# Designing a minibinder for an antibiotic biosynthesis monooxygenase

The starting design is an 83-residue, three-helix minibinder that rests mainly through its second and third helices on an antibiotic biosynthesis monooxygenase from Pseudomonadota.

Target: MISRRTLIGWLALAPLLASAEENQQQAPKSDTAEQMYGLIGQLVAAPGKRDELASILINGIAGMPGCLSYIVSNDLQDDNALWVTEVWQSKAQHGASLSLDSVRQAIAKGRPLIAGFGQRVETLPLGGQGV

Starting design: MSEEEREFREFMEEYEKIREAFSKALIKRVRENPDLDLDDPEAVQKFARDALNEFIKEHPEYDMAVAIYLWGDLPDIAEEAAQ

Predicted structure:
């Protein structure tokens, strides 16, 4: 039986049709209020691999459509852990990023460097410097 | 239906089978660990994360996208397993 949340925003992965229509039609002003999507997640690197994992993540996310902020930080308490703090124009654009070749290649390169997943928190960004 | 929509649906059908398998494995681990305080949400979520990490390690054949989807669903899966 499908959980109420297993369909996390990924249904927005039909971009070709929606893209064409958006380019030809002016969006109503109320559509500019797309709800931003925030994500704070911890990745645990294999011993000695944290710097390499961080580099792969930083380089793999350059130029992602809809990404407003993507920050990779060392955990100061766990020498193997990284935190990734993300802000997106929408949850749908975050989901679509997982289909980008550059992101998939970074994830594939990073897979052997990841020992585990830590905490993951979804947030509703309210704004801030850089909006 | 576009090819991208078909591919996503096929991925989600396979994902759902894997999600169900993990949910069953988590329920079993909860039953095997009577000291886990089911009324402590932080303890349950940490237990579920440890279980997820073992599950992914046991299945190197799974695409990392599956692992990321499971990680995103983990709060719901853990809540279900603690019922």
């Amino acid at each position: 039986m499908i959980s109420r949340r297993t369909l996390i925003g990924w249904l927005a992965l039909a971009p070709l049709l929606a893209s064409a229509e958006e380019n030809q039609q002016q969006a109503p002003k109320s559509d500019t209020a797309e709800q931003m999507y925030g994500l704070i997640g911890q990745l645990v690197a294999a011993p000695g691999k944290r710097d390499e994992l961080a580099s792969i993540l930083i380089n793999g996310i350059a130029g992602m459509p809809g990404c407003l902020s993507y920050i990779v930080s060392n955990d100061l308490q766990d020498d193997n852990a990284l935190w990734v703090t993300e802000v997106w124009q929408s949850k749908a654009q975050h989901g679509a990023s997982l289909s980008l070749d550059s992101v998939r290649q970074a994830i594939a390169k990073g897979r052997p460097l990841i020992a585990g997943f830590g905490q993951r928190v979804e947030t509703l960004p309210l704004g801030g410097q850089g909006v | 239906m576009s090819e991208e929509e078909r591919e996503f649906r096929e991925f989600m059908e396979e994902y759902e089978k894997i999600r169900e398998a993990f949910s069953k494995a988590l329920i079993k681990r909860v039953r095997e660990n009577p000291d886990l305080d089911l009324d402590d949400p932080e303890a349950v979520q940490k237990f579920a994360r440890d279980a997820l990490n073992e599950f992914i390690k046991e299945h190197p054949e799974y695409d990392m996208a599956v692992a990321i989807y499971l990680w995103g669903d983990l709060p719901d899966i853990a809540e279900e397993a603690a019922q």

Binder M64, A67, I68 and W71 cover a hydrophobic patch that includes target L43, L98, I107 and F117. Binder R49 and N53 lie along a target strand, and binder D63 forms a salt bridge with target R104.

All structures and outcomes here are computed, and none is confirmed by experiment. Each step mutates the parent sequence, the best binder so far, and mutations carry forward only where stated.

## Step 1

Problem: What does E to F at position 7 do?

Solution: It is predicted to be neutral. Neither side chain in helix 1 steadily contacts the target, although the pose shifts and binder D63 loses its salt bridge.

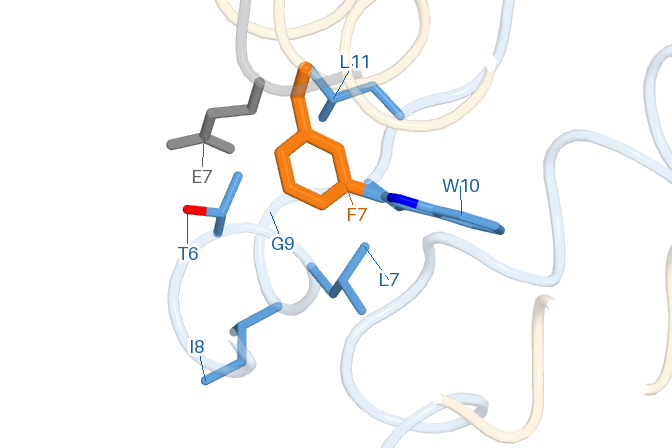
E to F at position 7, with the old side chain gray, the new one orange and target T6 through L11 blue. Each close-up shows one of several predicted models, with close polar atoms joined by dashes; a bond that most other predictions lack is treated as absent in the text.

## Step 2

Problem: What follows from E to Q at position 5 with D to A at position 63?

Solution: Predicted binding is far weaker, and no reliable pose emerges. Binder E5 has no steady contact, whereas alanine at loop position 63 cannot pair with target R104. That loss may contribute, but step 1 tolerates it, and neither mutation is isolated.

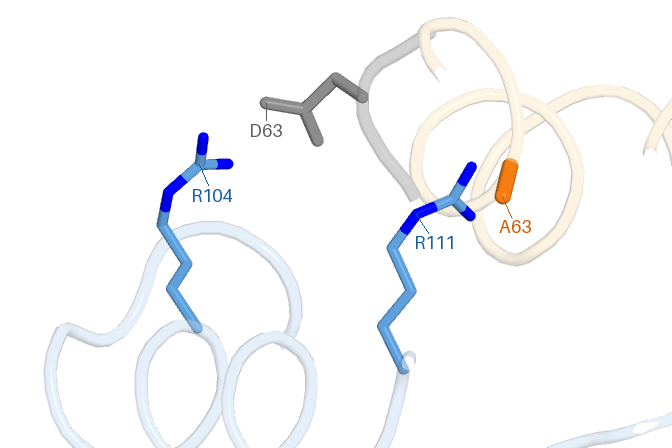
D to A at position 63, overlaid on the parent pose beside target R104 and R111.

## Step 3

Problem: How do F to L at position 11 and I to F at position 68 fare?

Solution: This is a far better predicted binder and becomes the parent sequence. In helix 1, L11 meets target S99 and R104, where F11 makes no steady contact. In helix 3, F68 keeps target L98 and adds L43, I107 and F117. The larger ring plausibly fills the hydrophobic patch better, though either mutation could supply the gain.

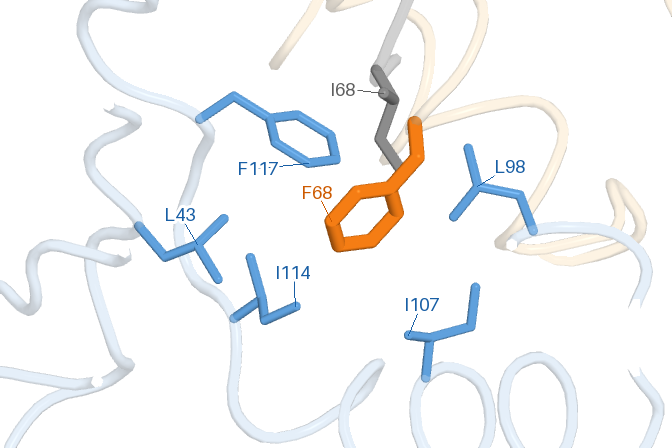
I to F at position 68, with target L43, L98, I107, I114 and F117.

## Step 4

Problem: What about D to N at position 63 with E to R at position 79?

Solution: The pair is expected to hurt greatly, leaving the binder's placement uncertain. Asparagine resembles aspartate but lacks the charge that attracts target R104. Binder E79 has no steady contact, yet its charge reversal may also matter.

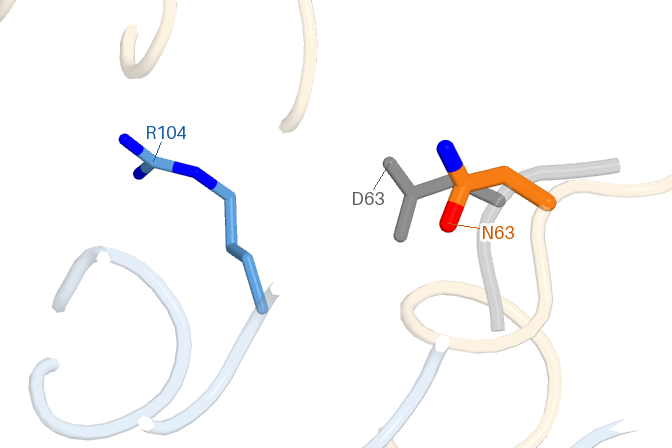
D to N at position 63, with target R104.

## Step 5

Problem: What do N to D at position 53 and P to G at position 60 do?

Solution: They are predicted to be strongly deleterious, with no dependable pose. Binder N53 lies against target G116 and hydrogen-bonds to the F117 backbone, while binder P60 grazes target R111. Aspartate's lack of an amide donor, or a loop loosened by glycine, could be responsible.

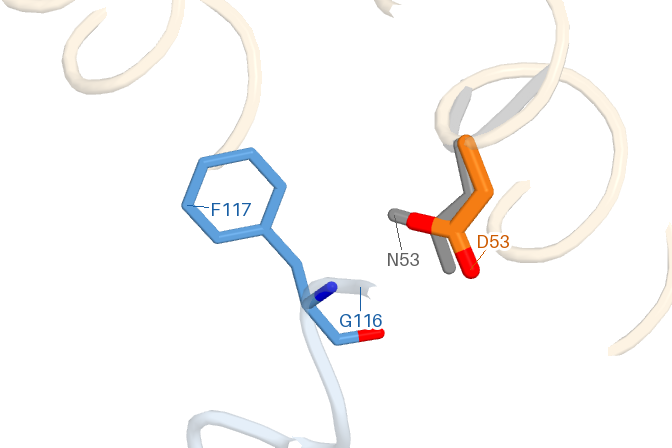
N to D at position 53, overlaid on the parent pose beside target G116 and F117.

## Step 6

Problem: What results from L to G at position 52 with A to Q at position 82?

Solution: This is a far poorer predicted binder. Position 52 loses a faint touch on target F117, and position 82 has no steady contact either way. Binder L11, R49 and F68 lose target S99, F117 and L43, respectively, perhaps because glycine destabilizes helix 2.

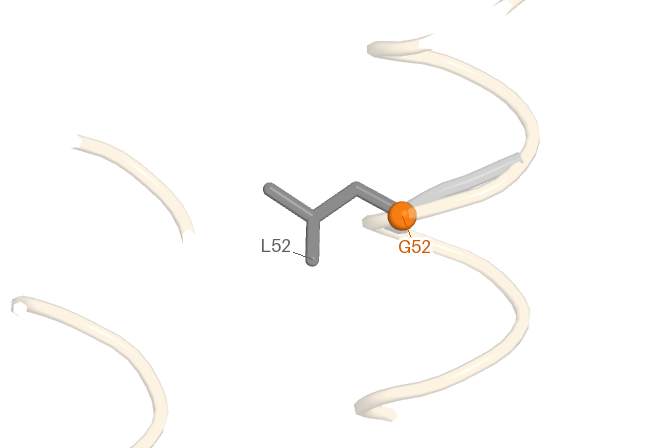
L to G at position 52, with the old binder overlaid on the new pose.

## Step 7

Problem: How does H to F at position 59 fare?

Solution: It is expected to hurt. This loop residue's backbone hydrogen bond to target R111 fades to a light touch, and binder R49 and M64 lose target Q119 and F117, respectively. However, binder P60 takes up a bond to R111, and binder L52 and I56 gain F117, so the contacts give no clear explanation.

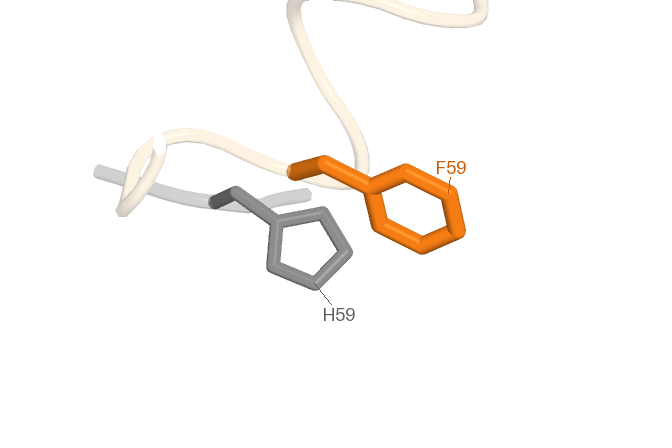
H to F at position 59, with no target residue close enough to draw.

## Step 8

Problem: What comes of E to M at position 4 with R to K at position 49?

Solution: The variant is predicted to bind much more weakly. The pose shifts, and binder M4 reaches target L100. In helix 2, R49 spans target F117, G118 and Q119, but K49 keeps only G118, suggesting that arginine's flat end covers the strand better.

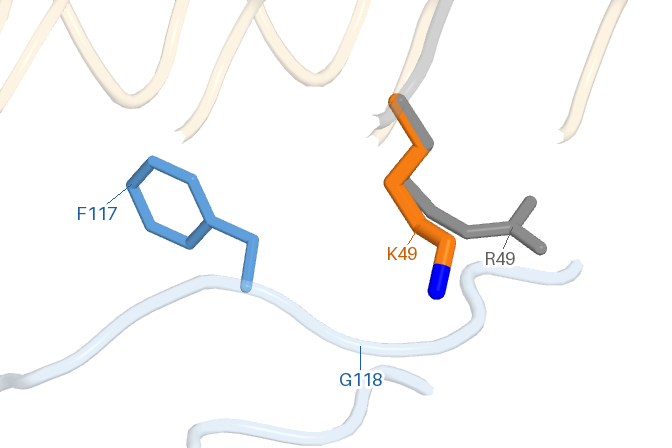
R to K at position 49, overlaid in the new pose with target F117 and G118.

## Step 9

Problem: Does Y to F at position 69 matter?

Solution: It is predicted to be deleterious. The helix 3 ring still meets target L98, but its packing and backbone hydrogen bond with target G95 disappear. Tyrosine's hydroxyl probably secures this edge of the interface.

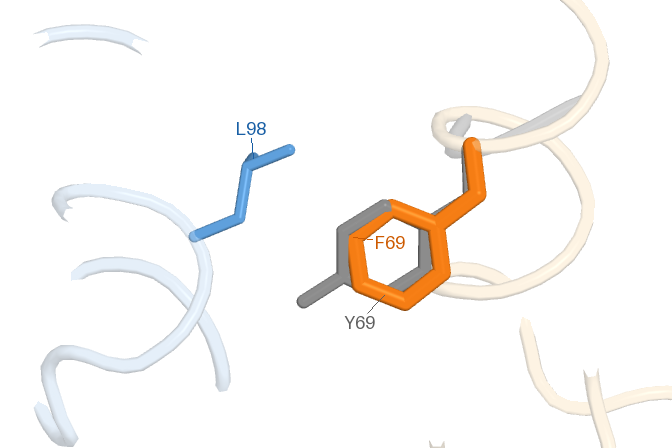
Y to F at position 69, overlaid in the new pose with target L98.

## Step 10

Problem: What happens with I to P at position 56 and W to Y at position 71?

Solution: Predicted binding is far weaker, without a trustworthy pose. Proline may distort helix 2, where I56 makes a backbone hydrogen bond to target R111. Tyrosine may also cover less than W71, which spreads across target G41, Q42, L43, F117, G118 and R120.

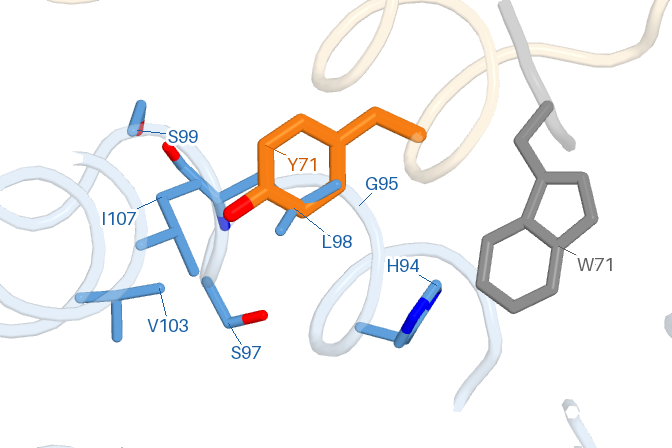
W to Y at position 71, overlaid on the parent pose, with target residues including G95, L98 and I107.

## Step 11

Problem: What does W to Y at position 71 do alone?

Solution: It gives a poorer predicted binder. Y71 hydrogen-bonds to the target backbone at Q42 and Q119 as well as G118, but no longer packs against G41, Q42 or L43. Added polar bonds apparently cannot replace tryptophan's broad surface. The larger drop in step 10 suggests that proline adds its own cost.

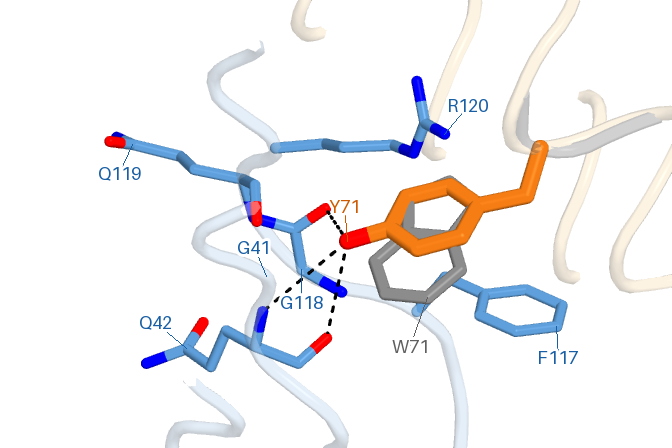
W to Y at position 71, overlaid in the new pose with target G41, Q42 and F117 through R120.

## Step 12

Problem: How do M to F at position 64 and W to F at position 71 fare?

Solution: They are expected to hurt severely, and the binder cannot be placed reliably. Flexible M64 fits among target I107, R111 and F117, where a rigid ring may not. F71 lacks tryptophan's size and hydrogen-bond donor, so either mutation could contribute.

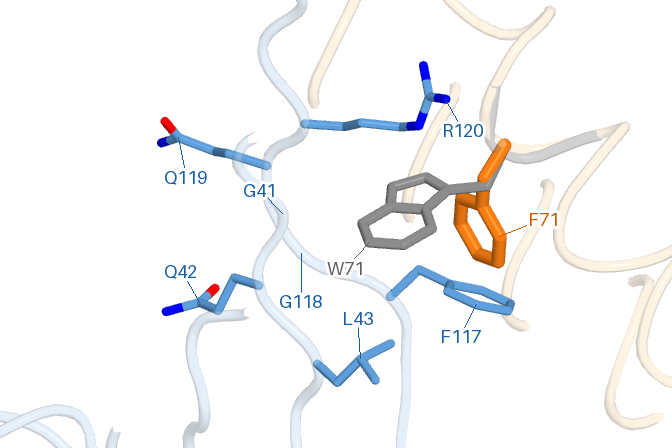
W to F at position 71, overlaid on the parent pose beside target G41 through L43 and F117 through R120.

## Step 13

Problem: What about I to V at position 56 with Y to K at position 69?

Solution: The variant is predicted to bind more weakly. The pose shifts, V56 only brushes target R111 and F117, and K69 loses target G95 and L98. This fits the preference for tyrosine in step 9, although valine may share the cost.

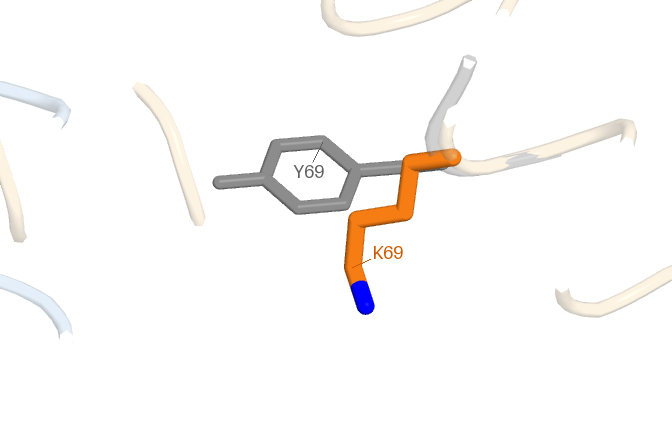
Y to K at position 69, with the old binder overlaid on the new pose.

## Step 14

Problem: What does D to E at position 63 do?

Solution: It is predicted to be beneficial and joins the parent sequence. Both side chains form a salt bridge with target R104, so the contacts alone do not explain the gain. Glutamate's extra reach may allow better geometry.

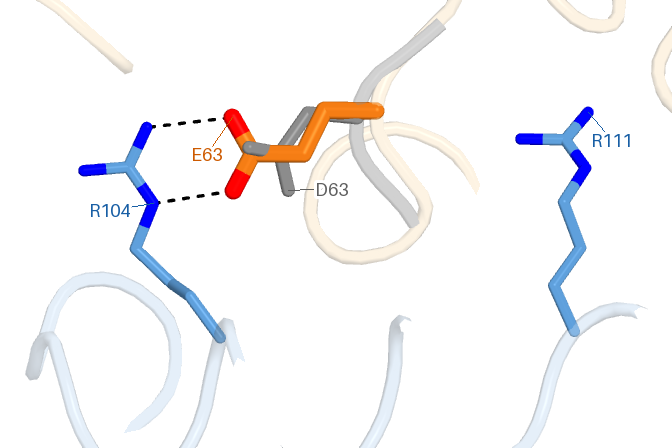
D to E at position 63, overlaid in the new pose with target R104 and R111.

## Step 15

Problem: What follows from P to E at position 60 with D to E at position 76?

Solution: The pair is predicted to be neutral. Position 60 still only skims target R111, while position 76 in helix 3 trades faint contact with target S3 and R5 for packing against R4. Both positions seem peripheral.

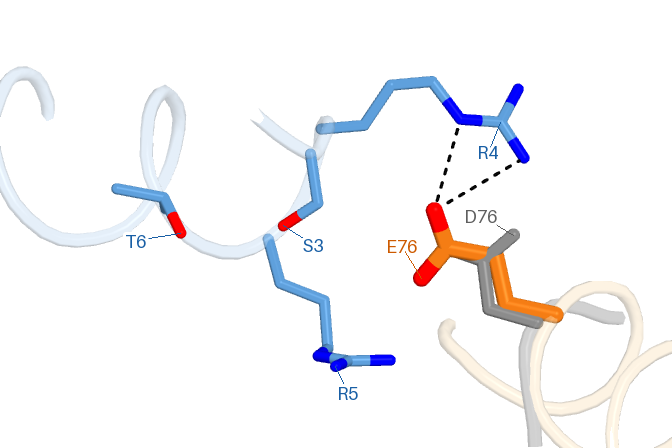
D to E at position 76, with target S3 through T6.

## Step 16

Problem: What results from E to F at position 7 with R to K at position 29?

Solution: This is a poorer predicted binder. F7 removes a negative charge near target D101 and meets target S99 and R104, but binder L11 loses its contact with R104. Position 29, also in helix 1, has no steady contact either way.

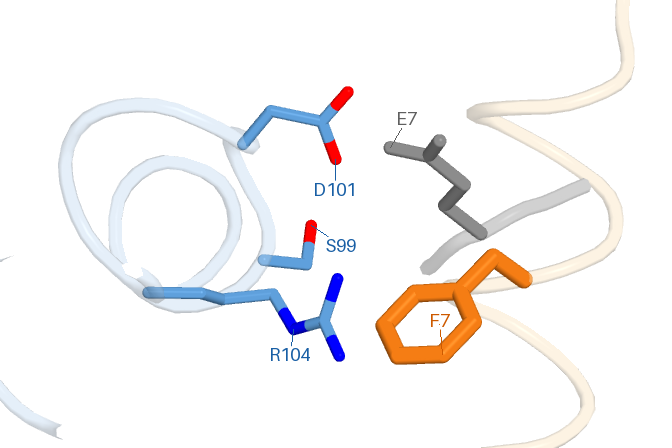
E to F at position 7, with target S99, D101 and R104.

## Step 17

Problem: How do F to K at position 8 and R to E at position 49 fare?

Solution: They are predicted to be highly deleterious, and no convincing pose remains. Binder F8 rests on target A96 and S99, and binder R49 on target F117 through Q119. Adding a charge at one site and reversing it at the other may disrupt this packing.

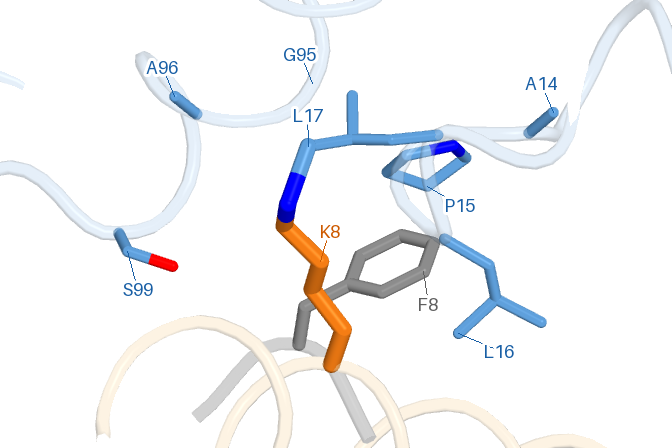
F to K at position 8, with target A14 through L17, G95, A96 and S99.

## Step 18

Problem: What does E to F at position 7 do alone in the current parent sequence?

Solution: It is expected to hurt, despite removing a like charge near target D101. As in step 16, F7 meets target R104 while binder L11 loses it, suggesting competition. The neutral result in step 1, before L11 is present, fits that reading.

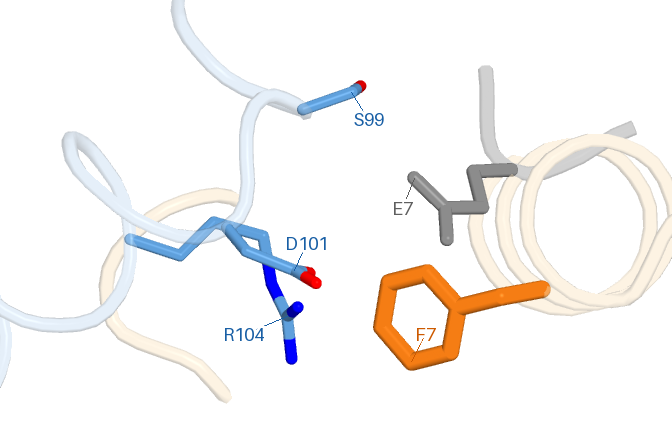
E to F at position 7, beside target S99, D101 and R104.

## What this target wants

The best predicted binder comes from step 14 and is expected to bind far more tightly than the start. It carries F to L at position 11, D to E at position 63 and I to F at position 68.

Final design: MSEEEREFRELMEEYEKIREAFSKALIKRVRENPDLDLDDPEAVQKFARDALNEFIKEHPEYEMAVAFYLWGDLPDIAEEAAQ

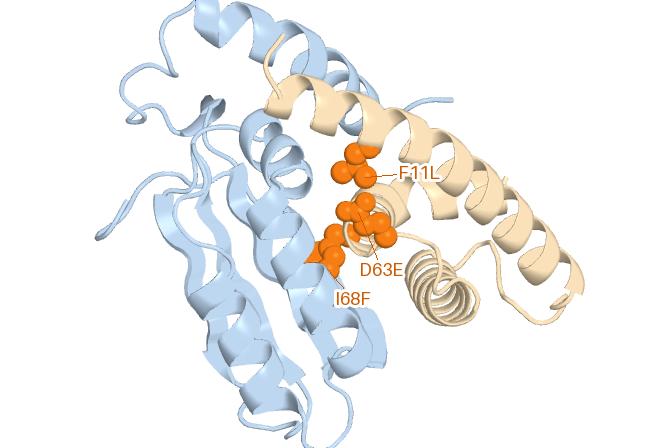
The final complex, with the target pale blue, the binder pale orange and the mutated side chains as orange spheres.

The predictions favor broad hydrophobic coverage around target F117 by binder M64, F68 and W71, with L11 against target S99 and R104, although L11 and F68 are supported only as a pair. Single mutations support tryptophan over tyrosine at 71, tyrosine over phenylalanine at 69, histidine over phenylalanine at 59, and glutamate over aspartate at 63. Paired mutations suggest, less firmly, keeping binder R49 and N53 along the target strand and binder F8 against target A96 and S99.

The predictions disfavor smaller rings at binder position 71 and phenylalanine at 7 alongside L11. Losing the negative charge at 63 or putting glycine or proline into helix 2 also appears costly, though only paired mutations test these changes.